# Designing a minibinder against a betaproteobacterial peroxiredoxin

Target peroxiredoxin sequence: MTPARGGLALMVWSCGPGDAERAATPFVVAQAAAALDLEVEMLFTARSVHWLLAAQQGTKLGFGSEQLPVRDYLQACADAGVRILACSQALAARGLGRDALASQCAGLGGTVAFVERTQDPRWRALVF

Starting 75-residue minibinder: SSIRSRYLDFLAEATREADSVGEFKRLLREKAERNGISKADIKRAMNNPDGEDDDGERERFIEIAEEMLRKFSAQ

Predicted starting complex, target first:
Amino acid sequence: MTPARGGLALMVWSCGPGDAERAATPFVVAQAAAALDLEVEMLFTARSVHWLLAAQQGTKLGFGSEQLPVRDYLQACADAGVRILACSQALAARGLGRDALASQCAGLGGTVAFVERTQDPRWRALVF
Amino acid sequence: SSIRSRYLDFLAEATREADSVGEFKRLLREKAERNGISKADIKRAMNNPDGEDDDGERERFIEIAEEMLRKFSAQ
């Protein structure tokens, strides 16, 4: 793999169950980045791992008349090639395993891998 | 001069004009459609193996993404 175009790593941590309106924003940024041929990786950790749970697929995110279910945001990102990762520690803290995750989730990740992205000059990082 | 450059223009415009991430998405779609940039065009750009001066486009996108974060995630 040779990501000559660079990458964008998104950590999503601050938007939990009560923040559905603003929780759409990291997905929209990820889709836009993927449309510009950036390699995109999203790590959901802390409260935000909530949005990767299969049980939450029907919850609407965003504002106003353009609200969509979480599954639509997840699917659009996965279709665009965004790697969607759930923090293993955040799942474990909630007594959950991999089987609780939405099918669009590519796997487990962690803070160490995110930090590695922040130290790679070909990558940029944003925290939501 | 590329599909990516024009799409960056639309991203910047939609970010300035929208009051919410939902409105941003709608405006972006409308701008792309009005200007003849299809979902297929965007997908081809995503699969482009030939990077030109991607550093300039990346930096411009990051500036736009930072504004989106400020504008649509602080609410």

The site had a hydrophobic middle, formed by a target helix (T25 to L36), the neighboring L38, and strand residues L126 and F128. Charged target residues, including R5, D37 and R124, lay around it. All structures and binding outcomes here were computed and scored by a model, never measured.

## The hydrophobic middle and its edges

The first mutant combined L11V, I42T, F61V and L69G, and its predicted binding was far weaker than the start's. Binder F61 had rested against target A32, A33, L36 and L38, while binder L11, I42 and L69 had covered target A32, A35 and L126/F128, respectively. No reliable pose remained, probably because so much nonpolar surface went at once.

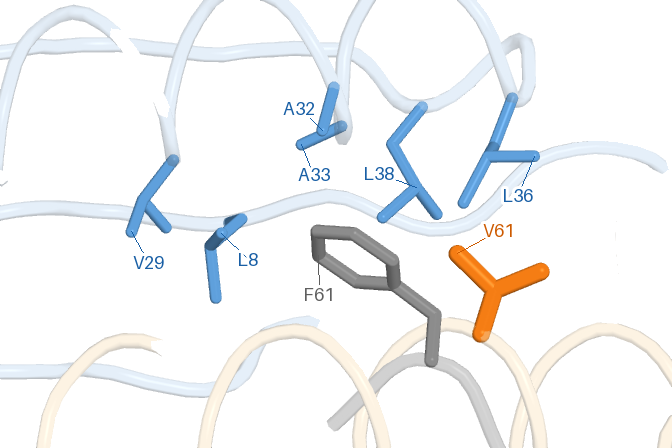
F61V, with the old side chain gray, the new one orange, and target residues including A32, A33, L36 and L38 blue. Each close-up shows one of several predicted models, with close polar atoms joined by dashes; some don't hold up in repeat predictions, and the text doesn't count them.

A65E alone was far inferior by the score. The binder's alanine had only grazed target V29 and L126, yet the mutant could not be placed confidently. A larger, charged side chain presumably did not fit this greasy spot.

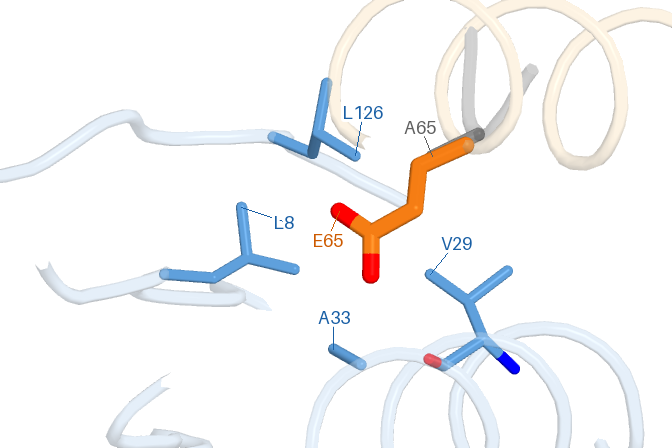
A65E laid onto the earlier pose, near target V29 and L126.

With L8M, E23S, I62V and F72M, predicted binding was weaker. Binder L8 and I62 had contacted target L36 and R124, binder E23 had skimmed target E66, and binder F72 had made a backbone hydrogen bond to target T25. The new pose was too uncertain to identify a culprit.

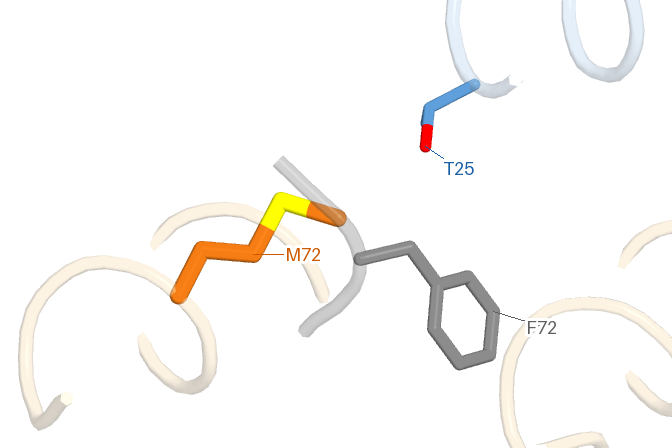
F72M laid onto the earlier pose, beside target T25.

I62F with S73N was far superior by the score and became the current lead. Binder I62 had met only target R124, whereas the broader phenylalanine also reached G7, L8 and W123. At binder position 73, asparagine turned glancing contacts into a hydrogen bond to target R22 and packing against target F128. Either change could have driven the gain.

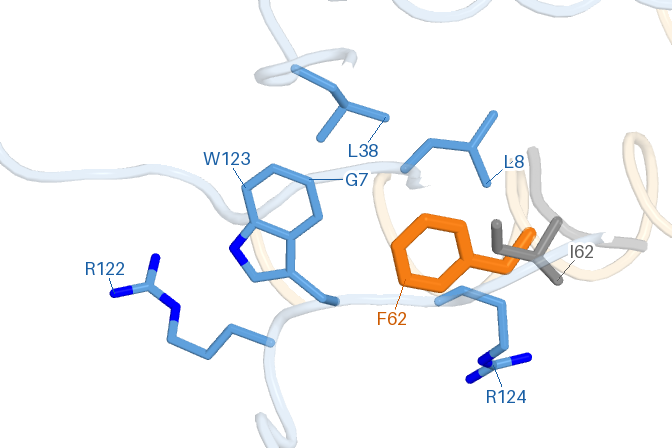
I62F with target G7, L8, W123 and R124.

## Helix 3 and the charged rim

M46A strengthened predicted binding and was carried forward. The methionine had touched target L36 and D37; alanine kept D37, while binder R4 settled against L36. A short side chain may have let the surfaces fit more closely.

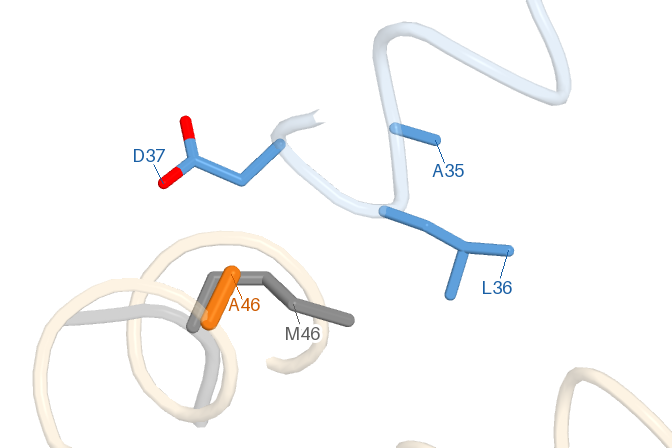
M46A beside target L36 and D37.

Adding N47R and E57D gave a design superior by the score, which became the current lead. Where asparagine had hardly reached target D37, the longer, positive arginine formed a salt bridge. Binder position 57 had no lasting contact either way. Binder A46 and P49 also engaged target R5, while polar links to target Y73 and E66 disappeared, so the bridge was only one possible cause.

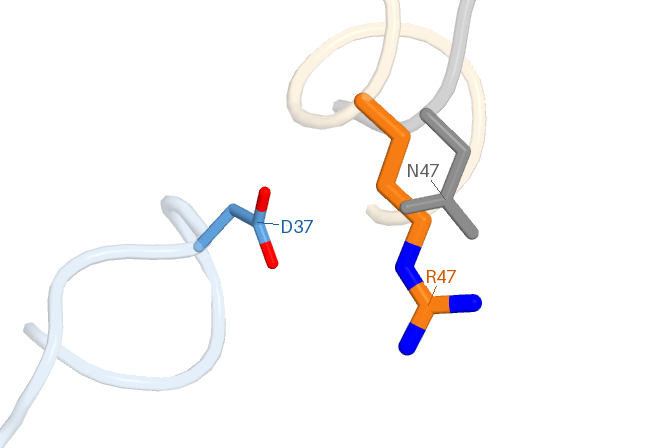
N47R and target D37.

R47P with N73E made predicted binding far weaker. Proline gave up the bridge to target D37 and may have distorted helix 3, since binder A46 lost its backbone hydrogen bond to target R5. Binder E73 made a salt bridge to target R22 and a hydrogen bond to target T25, but these did not rescue the pair.

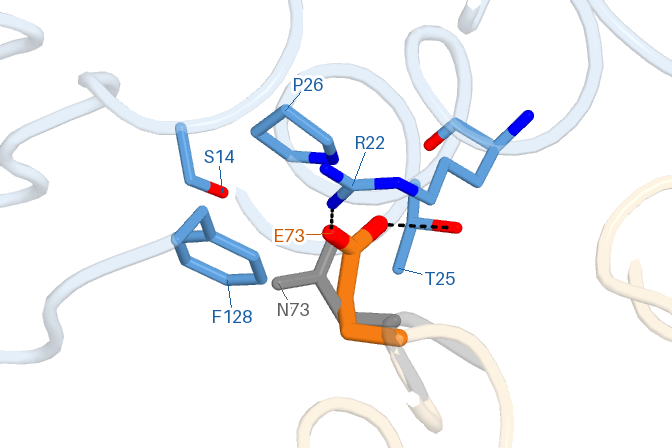
N73E among target R22, T25 and F128.

## Helix 4 along the target strands

The mutant carrying P49H, R58D, F62L and E66R was far inferior by the score. Binder H49 still met target R5, but binder L62 lost target G7, L8 and W123. The charge reversals at binder 58 and 66 removed a hydrogen bond to the target R5 backbone and a salt bridge to target R124, respectively.

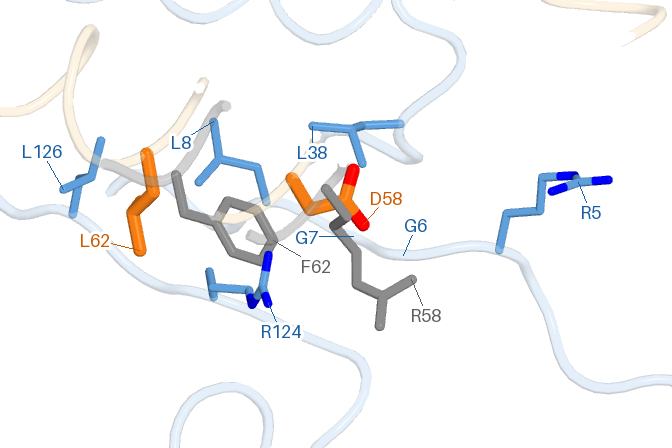
F62L and R58D near target R5, L8, L38 and R124.

Predicted binding was also far weaker with L69P and N73S. Binder position 69 kept target F128 but lost L126, and serine dropped the hydrogen bond to target R22. Proline, which lacks a backbone NH, may also have disrupted helix 4.

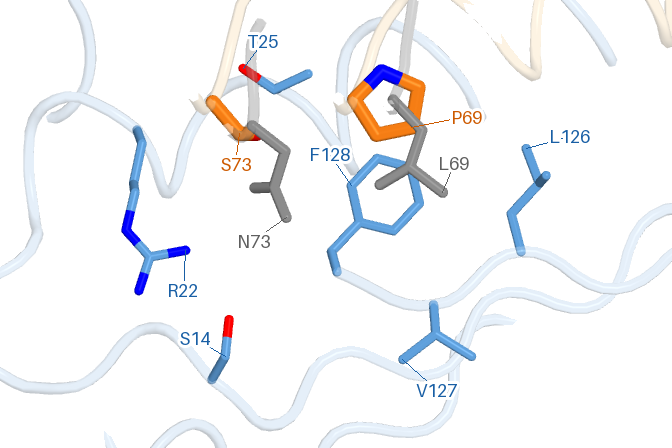
N73S and L69P near target R22, L126 and F128.

F62P plus M68F proved far inferior by the score. Binder F68 extended its reach from target V29 to T25 and V28, but binder P62 retained only target R124. Trading an aromatic ring for a helix-breaking residue plausibly outweighed the added packing.

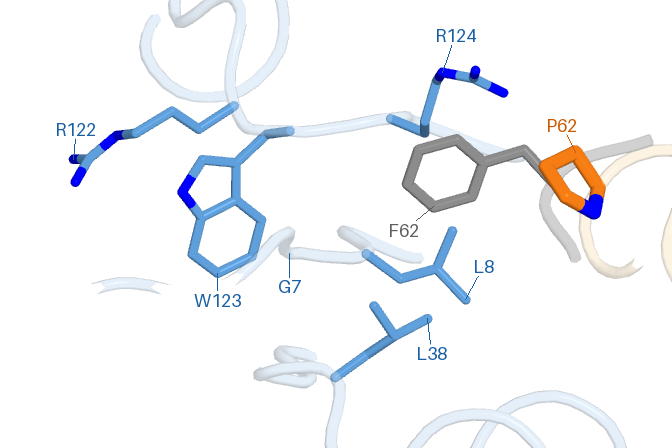
F62P with target G7, L8, W123 and R124.

## Helices 2 and 3 around the target helix

A46L weakened predicted binding. Leucine kept alanine's contacts with target R5, L36 and D37, although binder R47 lost its salt bridge. Together with the methionine result, this suggested that position 46 preferred a small residue.

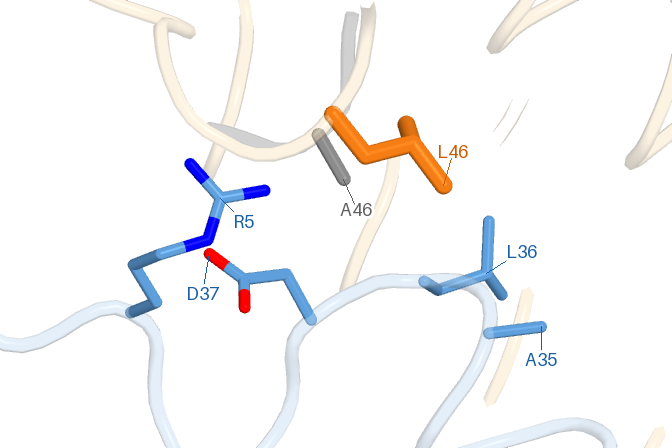
A46L beside target R5, L36 and D37.

K25Q left predicted binding essentially unchanged, and the current lead stayed. Both side chains lay against target V28. The bridge from binder R47 to target D37 vanished here too, so its loss alone was a poor explanation for A46L.

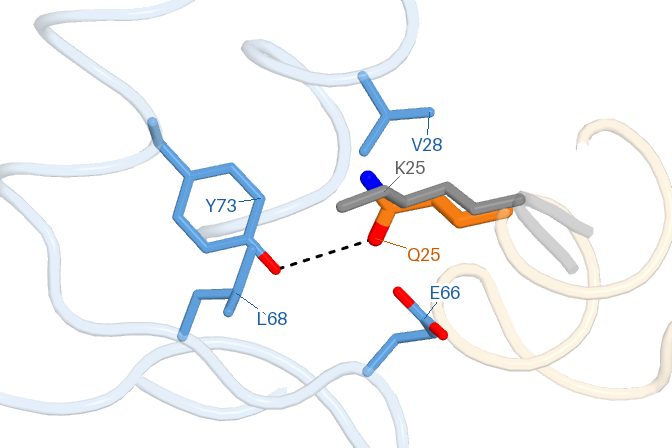
K25Q near target V28, E66 and Y73.

Together, V21L, A46F, F62I and N73S were inferior by the score. Binder L21 added target A24, but the bulky binder F46 lost target R5 and D37. The two reversions surrendered the ring's wider packing and the hydrogen bond to target R22.

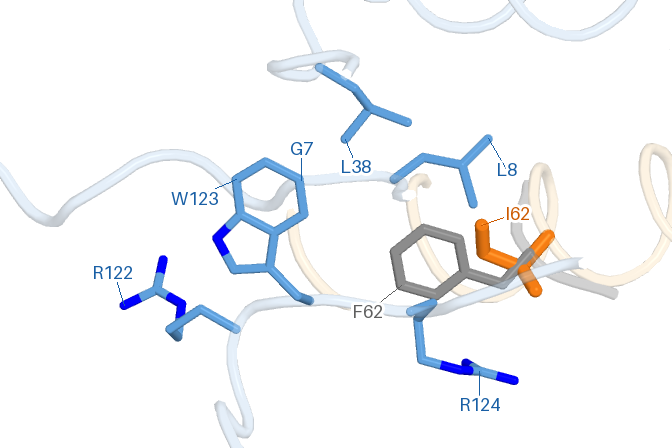
F62I with target G7, L8, W123 and R124.

## The center of helix 4

A65E, tried now on the current lead, again made predicted binding far weaker. Alanine's light touch on target V29 and L126 gave way to an unreliable pose, despite the gains elsewhere.

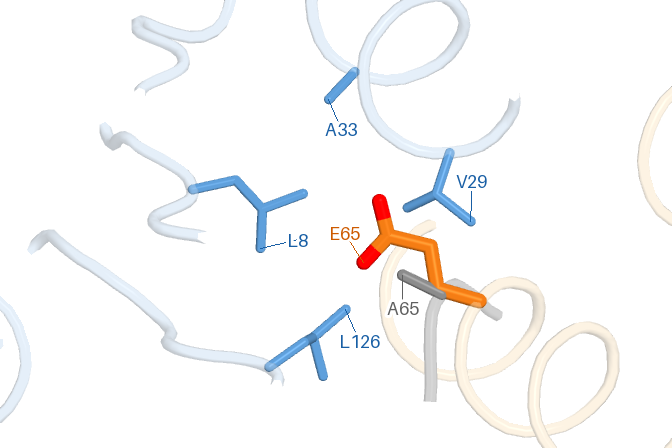
A65E overlaid on the earlier pose, with target L8, V29, A33 and L126.

R4Y, E59Q, F62Y and M68L came out about level by the score and were not kept. Binder Y4 met target L36, replacing an arginine close to the like-charged target R5. Binder Q59 held target R124 by a hydrogen bond instead of a salt bridge. Binder Y62 preserved most of the ring's packing and hydrogen-bonded to the target G7 backbone, while binder L68 still covered target V29. The changes may have been individually neutral or offsetting.

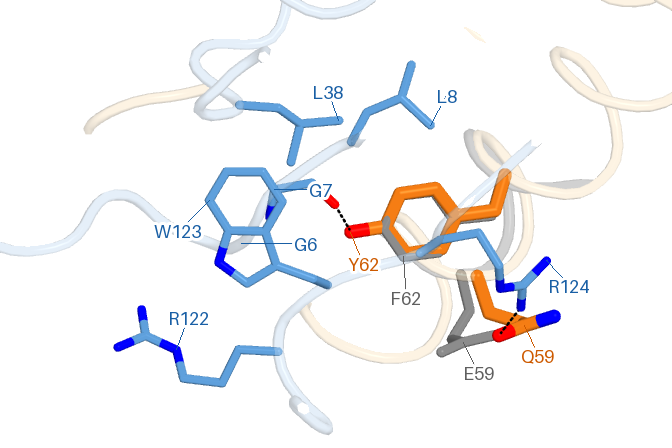
F62Y and E59Q near target G7, L8 and R124.

A65Q was far inferior by the score. With glutamine replacing the alanine next to target V29 and L126, no dependable pose emerged. Because glutamine is neutral, charge alone could not explain this position; size or buried polarity seemed likelier.

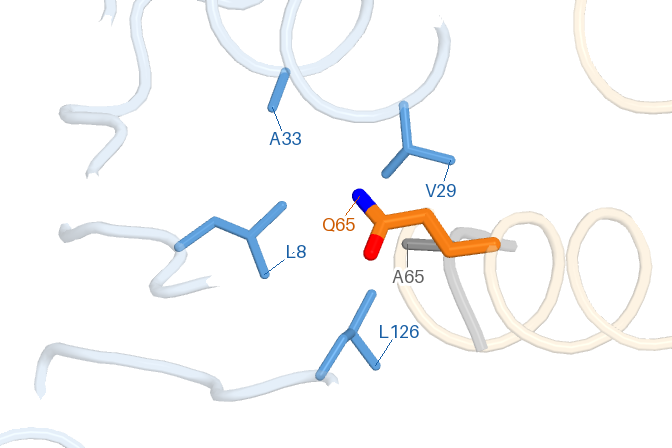
A65Q overlaid on the earlier pose, near target V29 and L126.

F61V with L69V gave much weaker predicted binding. Binder V61 kept target A33 and L38 but lost A32 and L36, whereas binder V69 retained both of leucine's partners. That pointed toward position 61, although valine's low helix propensity could have mattered at either site.

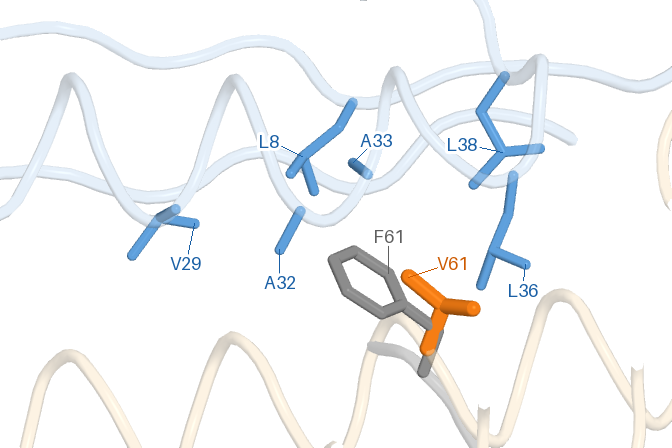
F61V among target A32, A33, L36 and L38.

Pairing F61Y with E66D was far inferior by the score as well. Binder Y61 kept the ring's contacts and added a hydrogen bond to the target V29 backbone, and binder D66 still bridged to target R124. These contacts did not explain the drop, though burying a hydroxyl may have been costly.

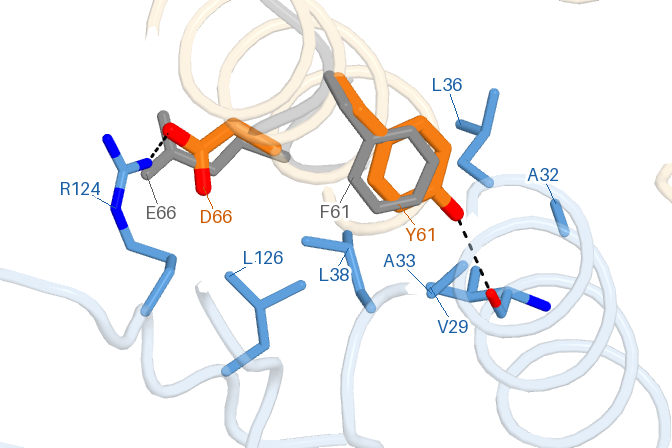
F61Y and E66D with target V29, L36, L38 and R124.

## Helix 2 and the target loops

With V21I, K25Q, D57A and R58I, predicted binding was stronger, and this mutant became the current lead. Binder I21 added target A24, and binder Q25 touched target E66 and hydrogen-bonded to target Y73. Binder R26 and R29 also engaged target E66. Binder I58 leaned on target R5 and L38 without arginine's hydrogen bond, and binder A57 made no steady contact. K25Q alone had been neutral, so the gain presumably needed at least one other change.

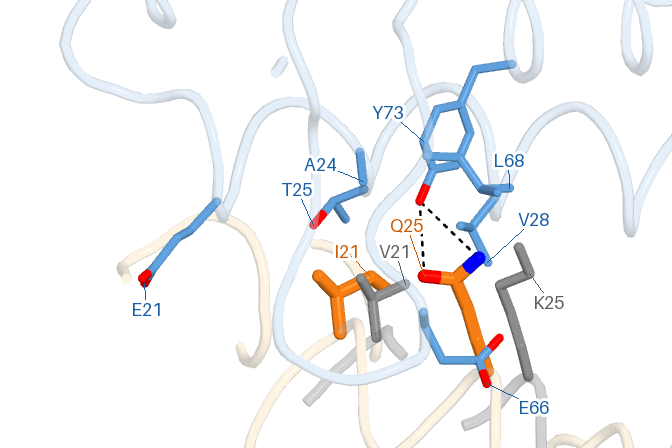
V21I and K25Q near target A24, V28, E66 and Y73.

## The whole interface

That mutant was the best overall, far superior to the start by the score. It carried V21I, K25Q, M46A, N47R, E57A, R58I, I62F and S73N.

Final sequence: SSIRSRYLDFLAEATREADSIGEFQRLLREKAERNGISKADIKRAARNPDGEDDDGAIERFFEIAEEMLRKFNAQ

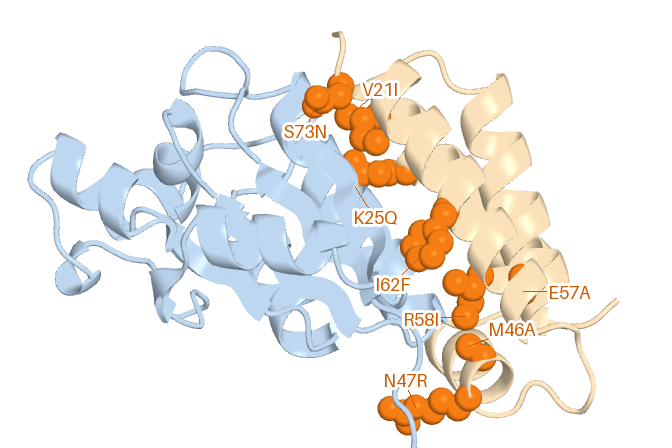
The final complex, with the target pale blue, the binder pale orange, and side chains that differ from the start as orange spheres.

The predictions favored a hydrophobic face on binder helix 4: phenylalanine at 61 against the target helix, an aromatic ring at 62 near target L8 and R124, alanine at 65, and leucine at 69 over target L126 and F128. They also favored alanine at binder 46. Only the preferences at 46 and 65 were isolated by single changes.

Around the rim, the favored designs paired binder N73 with target R22, binder R47 with target D37, and binder I21 and Q25 with the surface around target V28. The predictions argued against larger polar residues at binder 65, bulk at 46, and combinations that put proline in the contacting helices, reversed the charges at 58 and 66, or shrank or hydroxylated F61.